Q: The target is an OCEL domain-containing protein from Poaceae: RYEDYLQEYNEKYKVYSYLNSQIEKTQSEFLKVQEDFNVAKERDKDKYYYIVDRLRDMYHESGTRHKLMKKVFVLLHEELQSIKQRMKDFAKDYSKE

The starting binder is: MSYLEKVKNAKSVEEQLRLASEAIDKLSALIKELRKDGSKEAEEKVEKAEDELLEIGKIIFLS

Structure prediction before any mutation:
Amino acid sequence: RYEDYLQEYNEKYKVYSYLNSQIEKTQSEFLKVQEDFNVAKERDKDKYYYIVDRLRDMYHESGTRHKLMKKVFVLLHEELQSIKQRMKDFAKDYSKE
Amino acid sequence: MSYLEKVKNAKSVEEQLRLASEAIDKLSALIKELRKDGSKEAEEKVEKAEDELLEIGKIIFLS
């Protein structure tokens, strides 16, 4: 029983960790685009308009996926905490007469 | 109400994404049109549109 809870926790934690890495990757990509945009504003007008288009494309390609991943990530966080509580409760119930 | 304020005031993630998609399309098109003008007044409007684009991006990707 406890081993079943632990197996479920480990499997869900893998998905949780994957989502976290994808969320961080997308945030880093946006920060890079933002930095390139601010630099191009000062020095390279033609590159600037390419970056405006890249920003628009990033919103369309990644925006919905990013928000969905964050929603699932939050739900998995709650599930992982619930499994932890079930493992605590199982151990407590096992010790009762 | 500005596009940025509409995105901030969205009541759901789905509405937020819809408003952000509309705002991004409109603001990017506005920037491209104002570039053709080249006037000082157009440059000031471009700067405002850029600020809105970046702030919306922070909401979508960093919040």
């Amino acid at each position: 029983r406890y081993e079943d809870y632990l197996q479920e926790y480990n499997e869900k934690y893998k998905v949780y960790s994957y989502l976290n890495s994808q969320i961080e990757k997308t945030q880093s990509e946006f920060l890079k685009v933002q930095e390139d945009f601010n630099v191009a504003k000062e020095r390279d007008k033609d590159k600037y308009y390419y970056i405006v288009d890249r920003l628009r494309d990033m919103y369309h390609e990644s925006g919905t996926r990013h928000k969905l991943m964050k929603k699932v990530f939050v739900l998995l966080h709650e599930e992982l905490q619930s499994i932890k509580q079930r493992m605590k409760d199982f151990a407590k119930d096992y010790s009762k007469e | 109400m500005s596009y940025l304020e509409k995105v901030k005031n969205a009541k759901s993630v789905e509405e937020q994404l819809r408003l952000a998609s509309e705002a991004i399309d409109k603001l990017s098109a506005l920037i491209k049109e104002l570039r053709k003008d080249g006037s000082k007044e157009a440059e000031e409007k471009v700067e405002k549109a850029e600020d809105e684009l970046l702030e919306i991006g922070k909401i979508i990707f960093l919040s």

A: All structures and binding effects here are computed predictions, not measurements.

Q: The binder's Asp25, in its second helix, forms a salt bridge with target Arg56 and a hydrogen bond with His60. Does binding drop with Asp25 to Glu?

A: No, predicted binding stays level. Glu keeps both interactions and packs against both partners, so either acid seems to serve. The parent, the best design so far, stays.

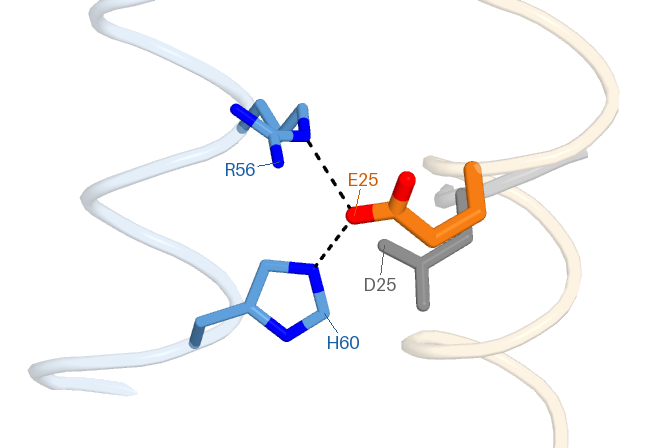
Asp25 to Glu beside target Arg56 and His60, with the old side chain gray, the new one orange and target residues blue. Here and below, any dashes link polar atoms that lie close in one sampled model; some don't hold up in repeat predictions, and the text doesn't count them.

Q: Ser21 grazes target His60. Phe61, in the third helix, nestles among target Thr26, Phe30, Met58, Tyr59, Ser62, Gly63 and His66. What would you expect from Ser21 to Gly with Phe61 to Leu?

A: Expect much weaker binding, with no reliable pose. Losing the ring may matter, but this mutant cannot separate the changes. Neither is kept.

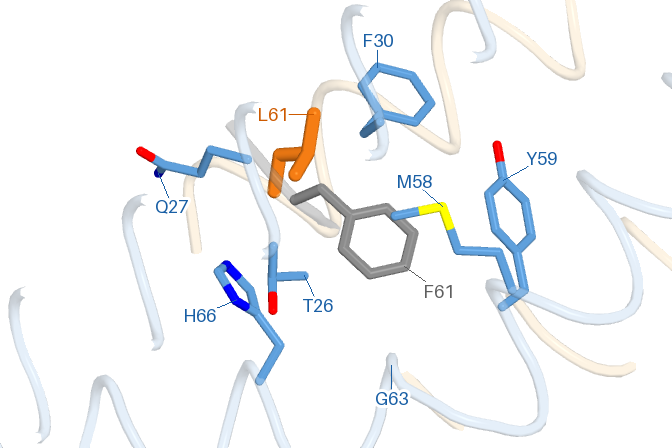
Phe61 to Leu, overlaid on the parent's pose, near target Phe30, Tyr59 and His66.

Q: Does Ser21 to Gly alone, beside target His60, bind more tightly than the parent?

A: Yes, it is predicted to, and it becomes the parent. Gly21 makes a backbone hydrogen bond to target Tyr59, perhaps because losing the side chain allows a closer approach. That points to Leu61 as the previous mutant's problem.

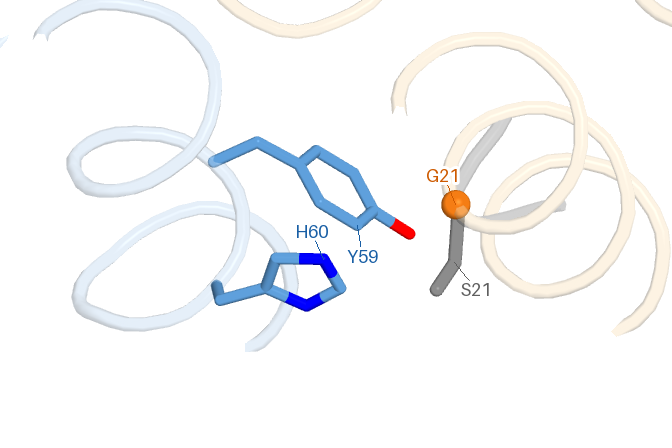
Ser21 to Gly beside target Tyr59 and His60.

Q: Lys32 contacts target Tyr49 and pairs with Asp53, while Glu50 contacts target Phe37 and Tyr48. Would Lys32 to His with Glu50 to Trp help?

A: No, predicted engagement is about the same, but the binder docks differently. Trp50 lies against target Lys12, Leu75, Leu76 and Glu79, and His32 brushes Leu75 and Glu78. This does not show that the original site tolerates the changes, and the parent stays.

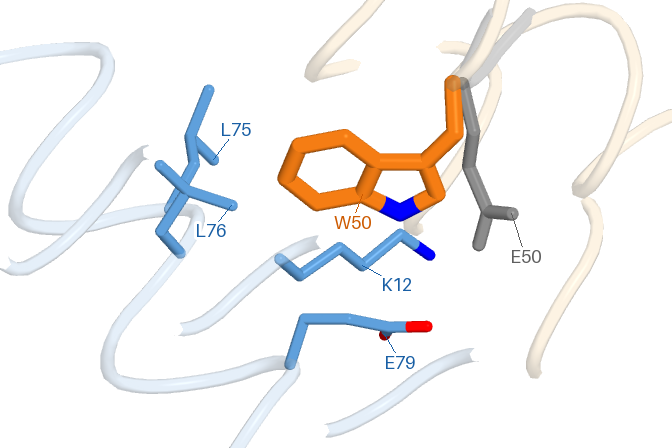
Glu50 to Trp near target Lys12, Leu75, Leu76 and Glu79, with the parent overlaid on the new pose.

Q: Ala20 rests on target Tyr59, and Leu53 on target Leu55. Does Ala20 to Leu with Leu53 to Ala make the binder stick better?

A: No, predicted binding is far worse, with no dependable pose, so both are dropped. Leu20 might crowd the tyrosine, or Ala53 might leave a gap.

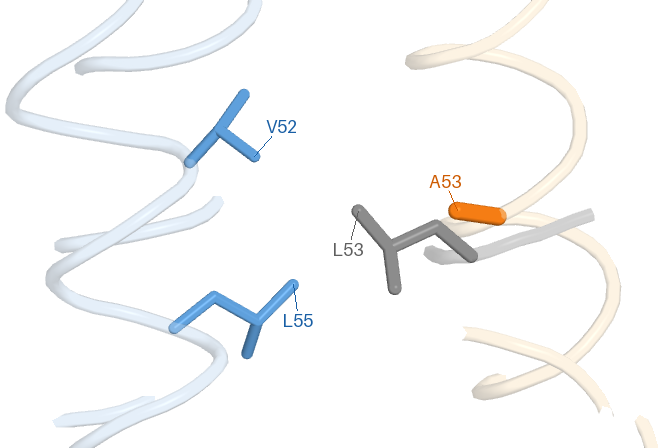
Leu53 to Ala, overlaid on the parent's pose, near target Val52 and Leu55.

Q: Lys58 lies against target Phe30. Does binding go down after Lys58 to Glu?

A: No, it holds level in the prediction, and the parent stays. Glu still lies against Phe30 and adds a hydrogen bond to target Gln34, suggesting that the charge here matters little.

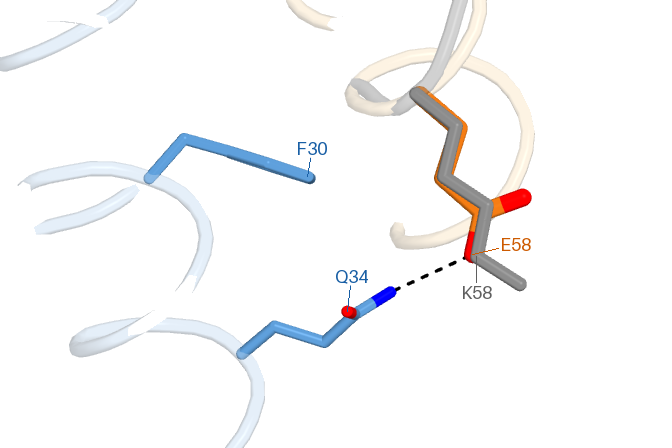
Lys58 to Glu beside target Phe30 and Gln34.

Q: Arg35 leans on target Tyr48 and Tyr49, and Phe61 fills the pocket around target Phe30 and His66. What about Arg35 to Glu with Phe61 to Met?

A: Expect far weaker binding, with no trustworthy pose. Either the reversed charge or the missing ring could be responsible, and neither change is kept.

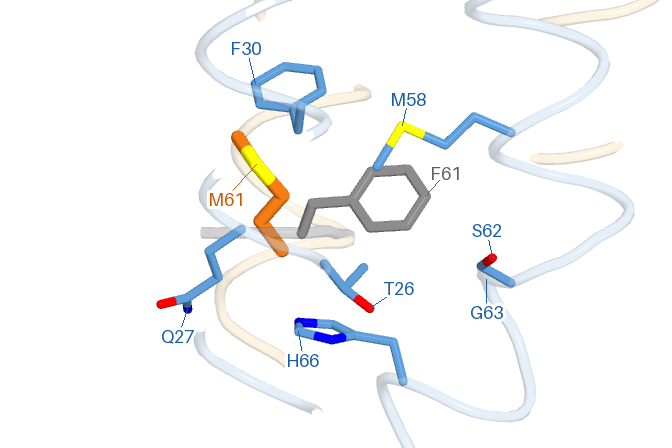
Phe61 to Met, overlaid on the parent's pose, near target Phe30, Met58 and His66.

Q: Val13 touches target Lys67, and the backbone of the terminal Ser63 hydrogen-bonds to target Lys70. Is binding tighter with Val13 to Ile and Ser63 to Arg?

A: No, computed binding is essentially unchanged, so the parent stays. Ile13 only skims target Lys67 and Lys71. Arg63 keeps the backbone bond, which presumably needs no particular side chain.

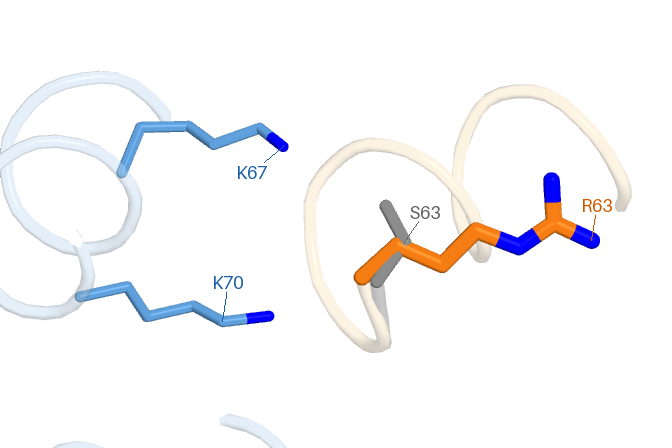
Ser63 to Arg beside target Lys67 and Lys70.

Q: Arg35 meets target Tyr48 and Tyr49, and Ile59's backbone bonds to target Lys67. Would Arg35 to Val with Ile59 to Ala help?

A: No, it should hinder engagement badly, and both are discarded. Val35 makes no lasting contact and Ala59 hardly reaches Lys67. The binder's Asp51 gains a salt bridge to target Lys41, but Leu17 and Gly21 lose their backbone bonds to target Tyr59. Valine may be too short, though Ala59 could share the blame.

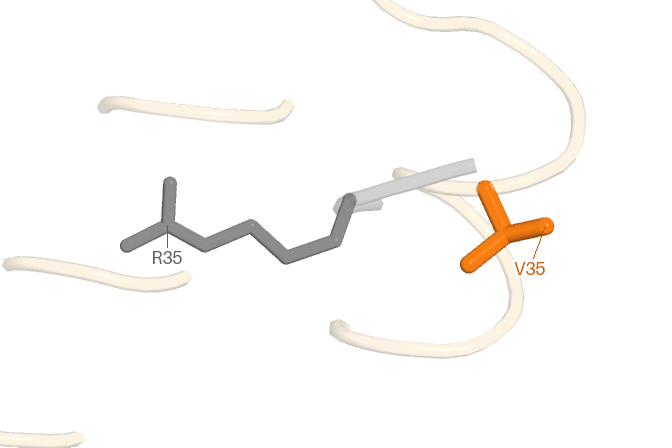
Arg35 to Val, with the parent overlaid on the new pose and no target residue near enough to draw.

Q: Gly57 only just touches target Phe30. Does Gly57 to Leu, together with Arg35 to Met beside target Tyr48 and Tyr49, improve binding?

A: Yes, predicted binding improves, and this becomes the parent. Met35 packs against both tyrosines and target Lys45, while Leu57 reaches target Phe30, Leu55 and Tyr59. The added hydrophobic packing plausibly outweighs the lost backbone bonds of Gly21 and Ile59 and the lost contact of Leu53. Neither change can be credited alone.

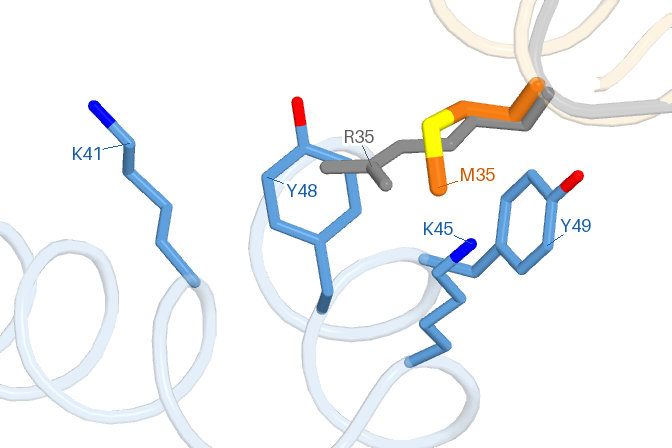
Arg35 to Met among target Lys41, Lys45, Tyr48 and Tyr49.

Q: Leu17, in the second helix, lies against target Tyr59, Thr64 and Lys67. Does binding fall with Leu17 to Gln?

A: Yes, predicted binding falls, and Leu stays. Gln hydrogen-bonds to Tyr59 and Thr64 but stops packing against them, and the binder's Gln16 loses its bond to Lys67. Polar bonds seem a poor trade for nonpolar packing here.

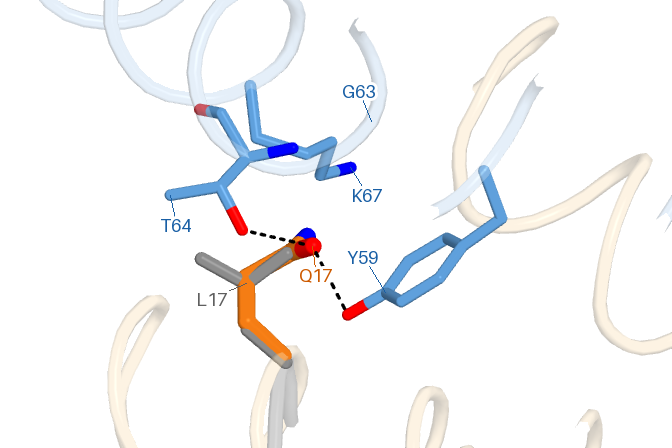
Leu17 to Gln among target Tyr59, Gly63, Thr64 and Lys67.

Q: Asp25 still pairs with target Arg56 and His60. What would you expect from Asp25 to Ser?

A: Expect much weaker binding, so Asp stays. Ser merely brushes His60, the salt bridge is gone, and the binder's Lys32 sits near the like-charged Arg56. Since Glu was tolerated, the negative charge is probably what counts.

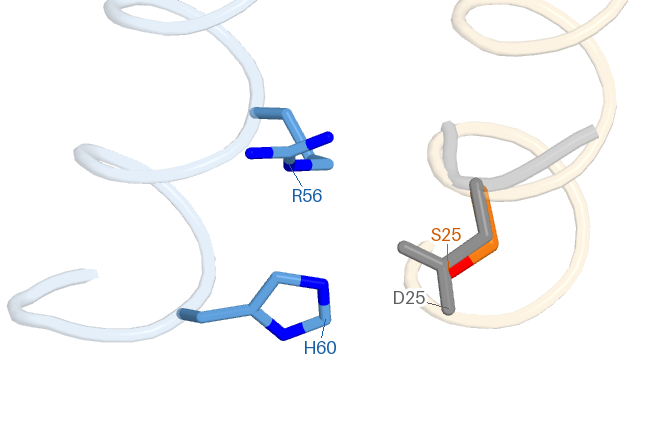
Asp25 to Ser beside target Arg56 and His60.

Q: Leu62, at the end of the third helix, covers target Gln27, Phe30 and Leu31. Does Leu62 to Phe bind more tightly?

A: No, modelled binding barely moves, and the parent stays. Phe covers the same residues, so either hydrophobic side chain appears adequate.

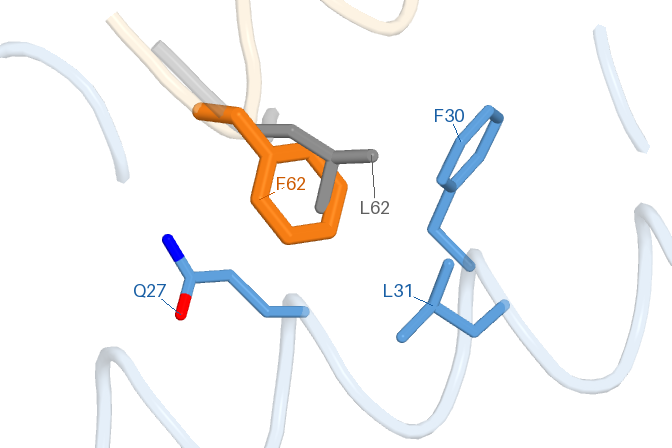
Leu62 to Phe beside target Gln27, Phe30 and Leu31.

Q: Phe61 sits among target Phe30, Met58, Tyr59 and His66. Would Phe61 to Thr help?

A: No, it should hinder engagement severely, and no convincing pose emerges. Small, polar threonine probably cannot fill this largely aromatic pocket. Phe stays.

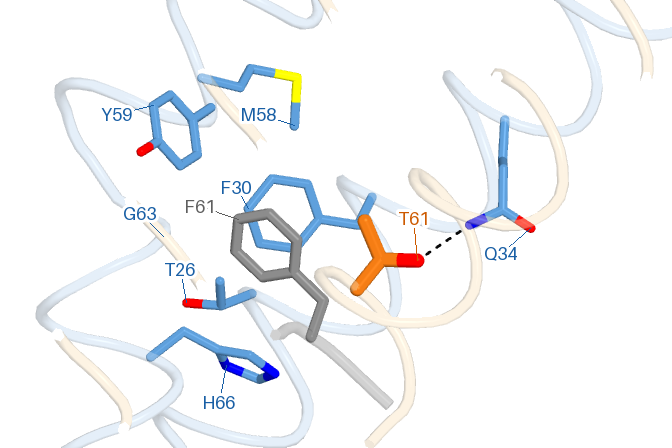
Phe61 to Thr near target Phe30, Met58, Tyr59 and His66.

Q: Lys36 makes glancing contact with target Tyr49. Does Lys36 to Gln make the binder stick better?

A: No, predicted binding stays roughly where it was, and the parent is retained. Gln is equally peripheral, so this position likely contributes little.

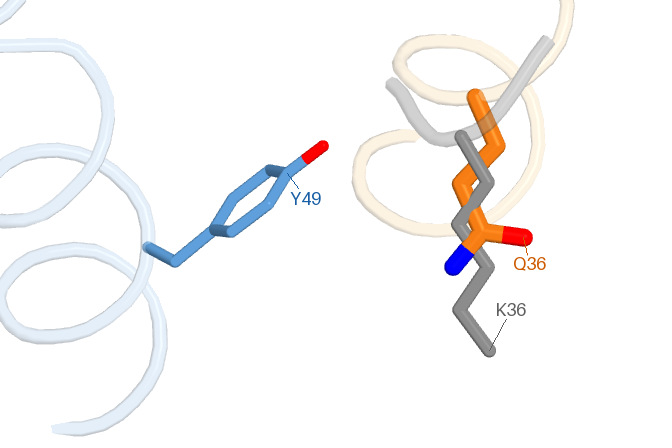
Lys36 to Gln beside target Tyr49.

Q: Glu50, in the third helix, packs against target Phe37, forms a salt bridge with Lys41 and hydrogen-bonds to Tyr48. Does Glu50 to Ala lower binding?

A: Yes, sharply in the prediction, so Glu stays. Ala has no stable contact, the pose shifts, and even the binder's Asp25 loses its salt bridge to target Arg56. Glu50 seems to hold the binder in place, which fits the different docking of the Trp50 mutant.

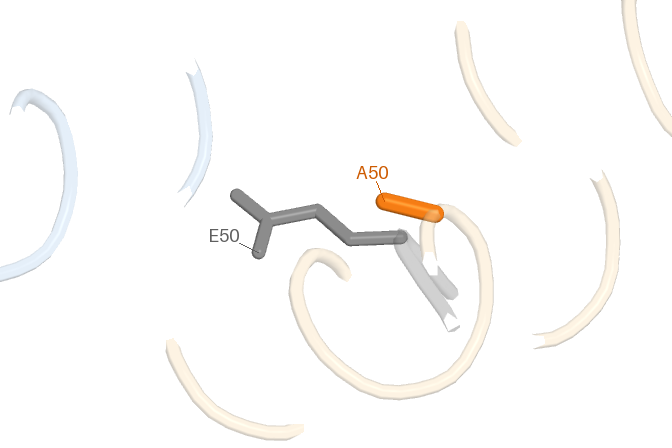
Glu50 to Ala, with the parent overlaid on the new pose and no target residue near enough to draw.

Q: Leu54 rests on target Phe37, and Phe61 occupies the pocket by target Phe30. What about Leu54 to Arg with Phe61 to His?

A: Expect far weaker binding, with no reliable pose, and both are dropped. Each puts a more polar group against an aromatic surface, so either could be at fault.

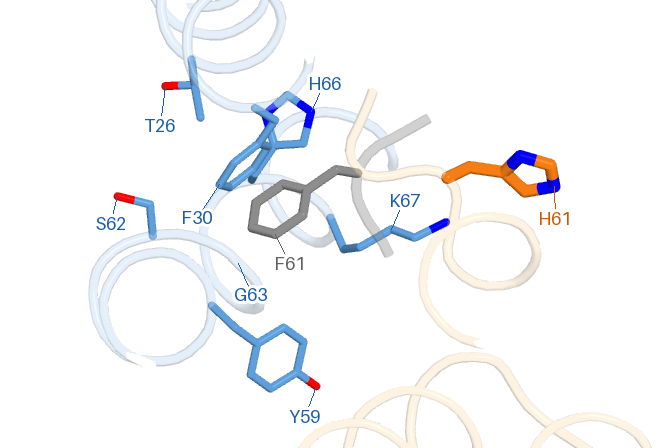
Phe61 to His near target Phe30, Tyr59 and His66.

Q: With Leu62 against target Gln27, Phe30 and Leu31, is Leu62 to Lys tighter than the parent?

A: No, predicted binding is much weaker, and Leu stays. Lys still touches Phe30 and Leu31 but loses Gln27. This patch accepted Phe and probably disfavors a charge.

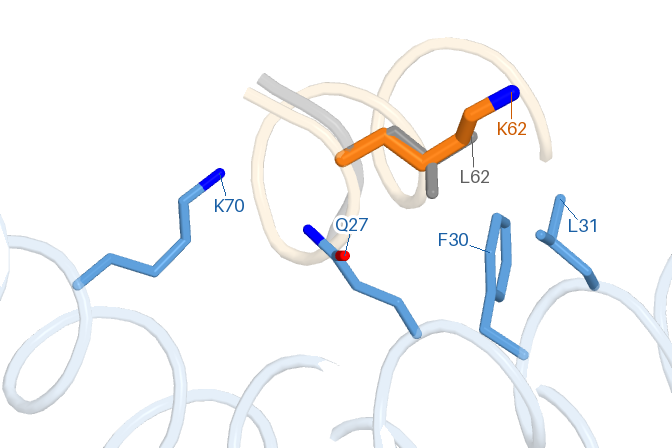
Leu62 to Lys near target Gln27, Phe30, Leu31 and Lys70.

Q: Phe61 fills its pocket, and its backbone bonds to target Gln27 and His66. Would Phe61 to Leu alone help this parent?

A: No, it should hinder engagement greatly, so Phe stays. Leu keeps the backbone bonds and touches target Phe30, Met58 and His66, but loses Thr26, Tyr59, Ser62 and Gly63. Hydrophobicity alone seems insufficient without the ring's size and shape.

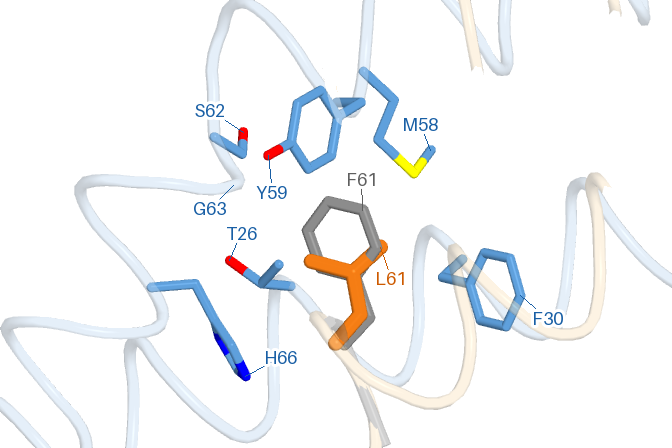
Phe61 to Leu among target Thr26, Phe30, Met58, Tyr59, Ser62, Gly63 and His66.

Q: Which design is best overall?

A: The one carrying Ser21 to Gly, Arg35 to Met and Gly57 to Leu. It is predicted to bind far better than the start, with a confidently modelled interface: MSYLEKVKNAKSVEEQLRLAGEAIDKLSALIKELMKDGSKEAEEKVEKAEDELLEILKIIFLS

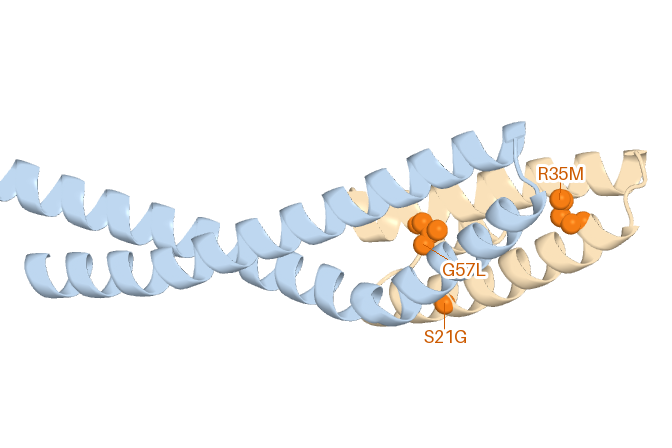
The final complex, with the target pale blue, the binder pale orange and side chains that differ from the start as orange spheres.

Q: What does this target want from a binder?

A: The predictions favor Phe at binder position 61, filling the pocket around target Phe30, Tyr59 and His66, with Leu or Phe at 62 and Leu at 17. They favor an acid at 25 for target Arg56, and Glu at 50 for target Lys41 and Tyr48. Gly suits 21, and Met35 with Leu57, assessed only as a pair, extends the hydrophobic packing. Positions 13, 36, 58 and 63 look more forgiving. The predictions argue against shrinking Phe61, putting Gln at 17 or Lys at 62, and trading either acid for a small neutral residue.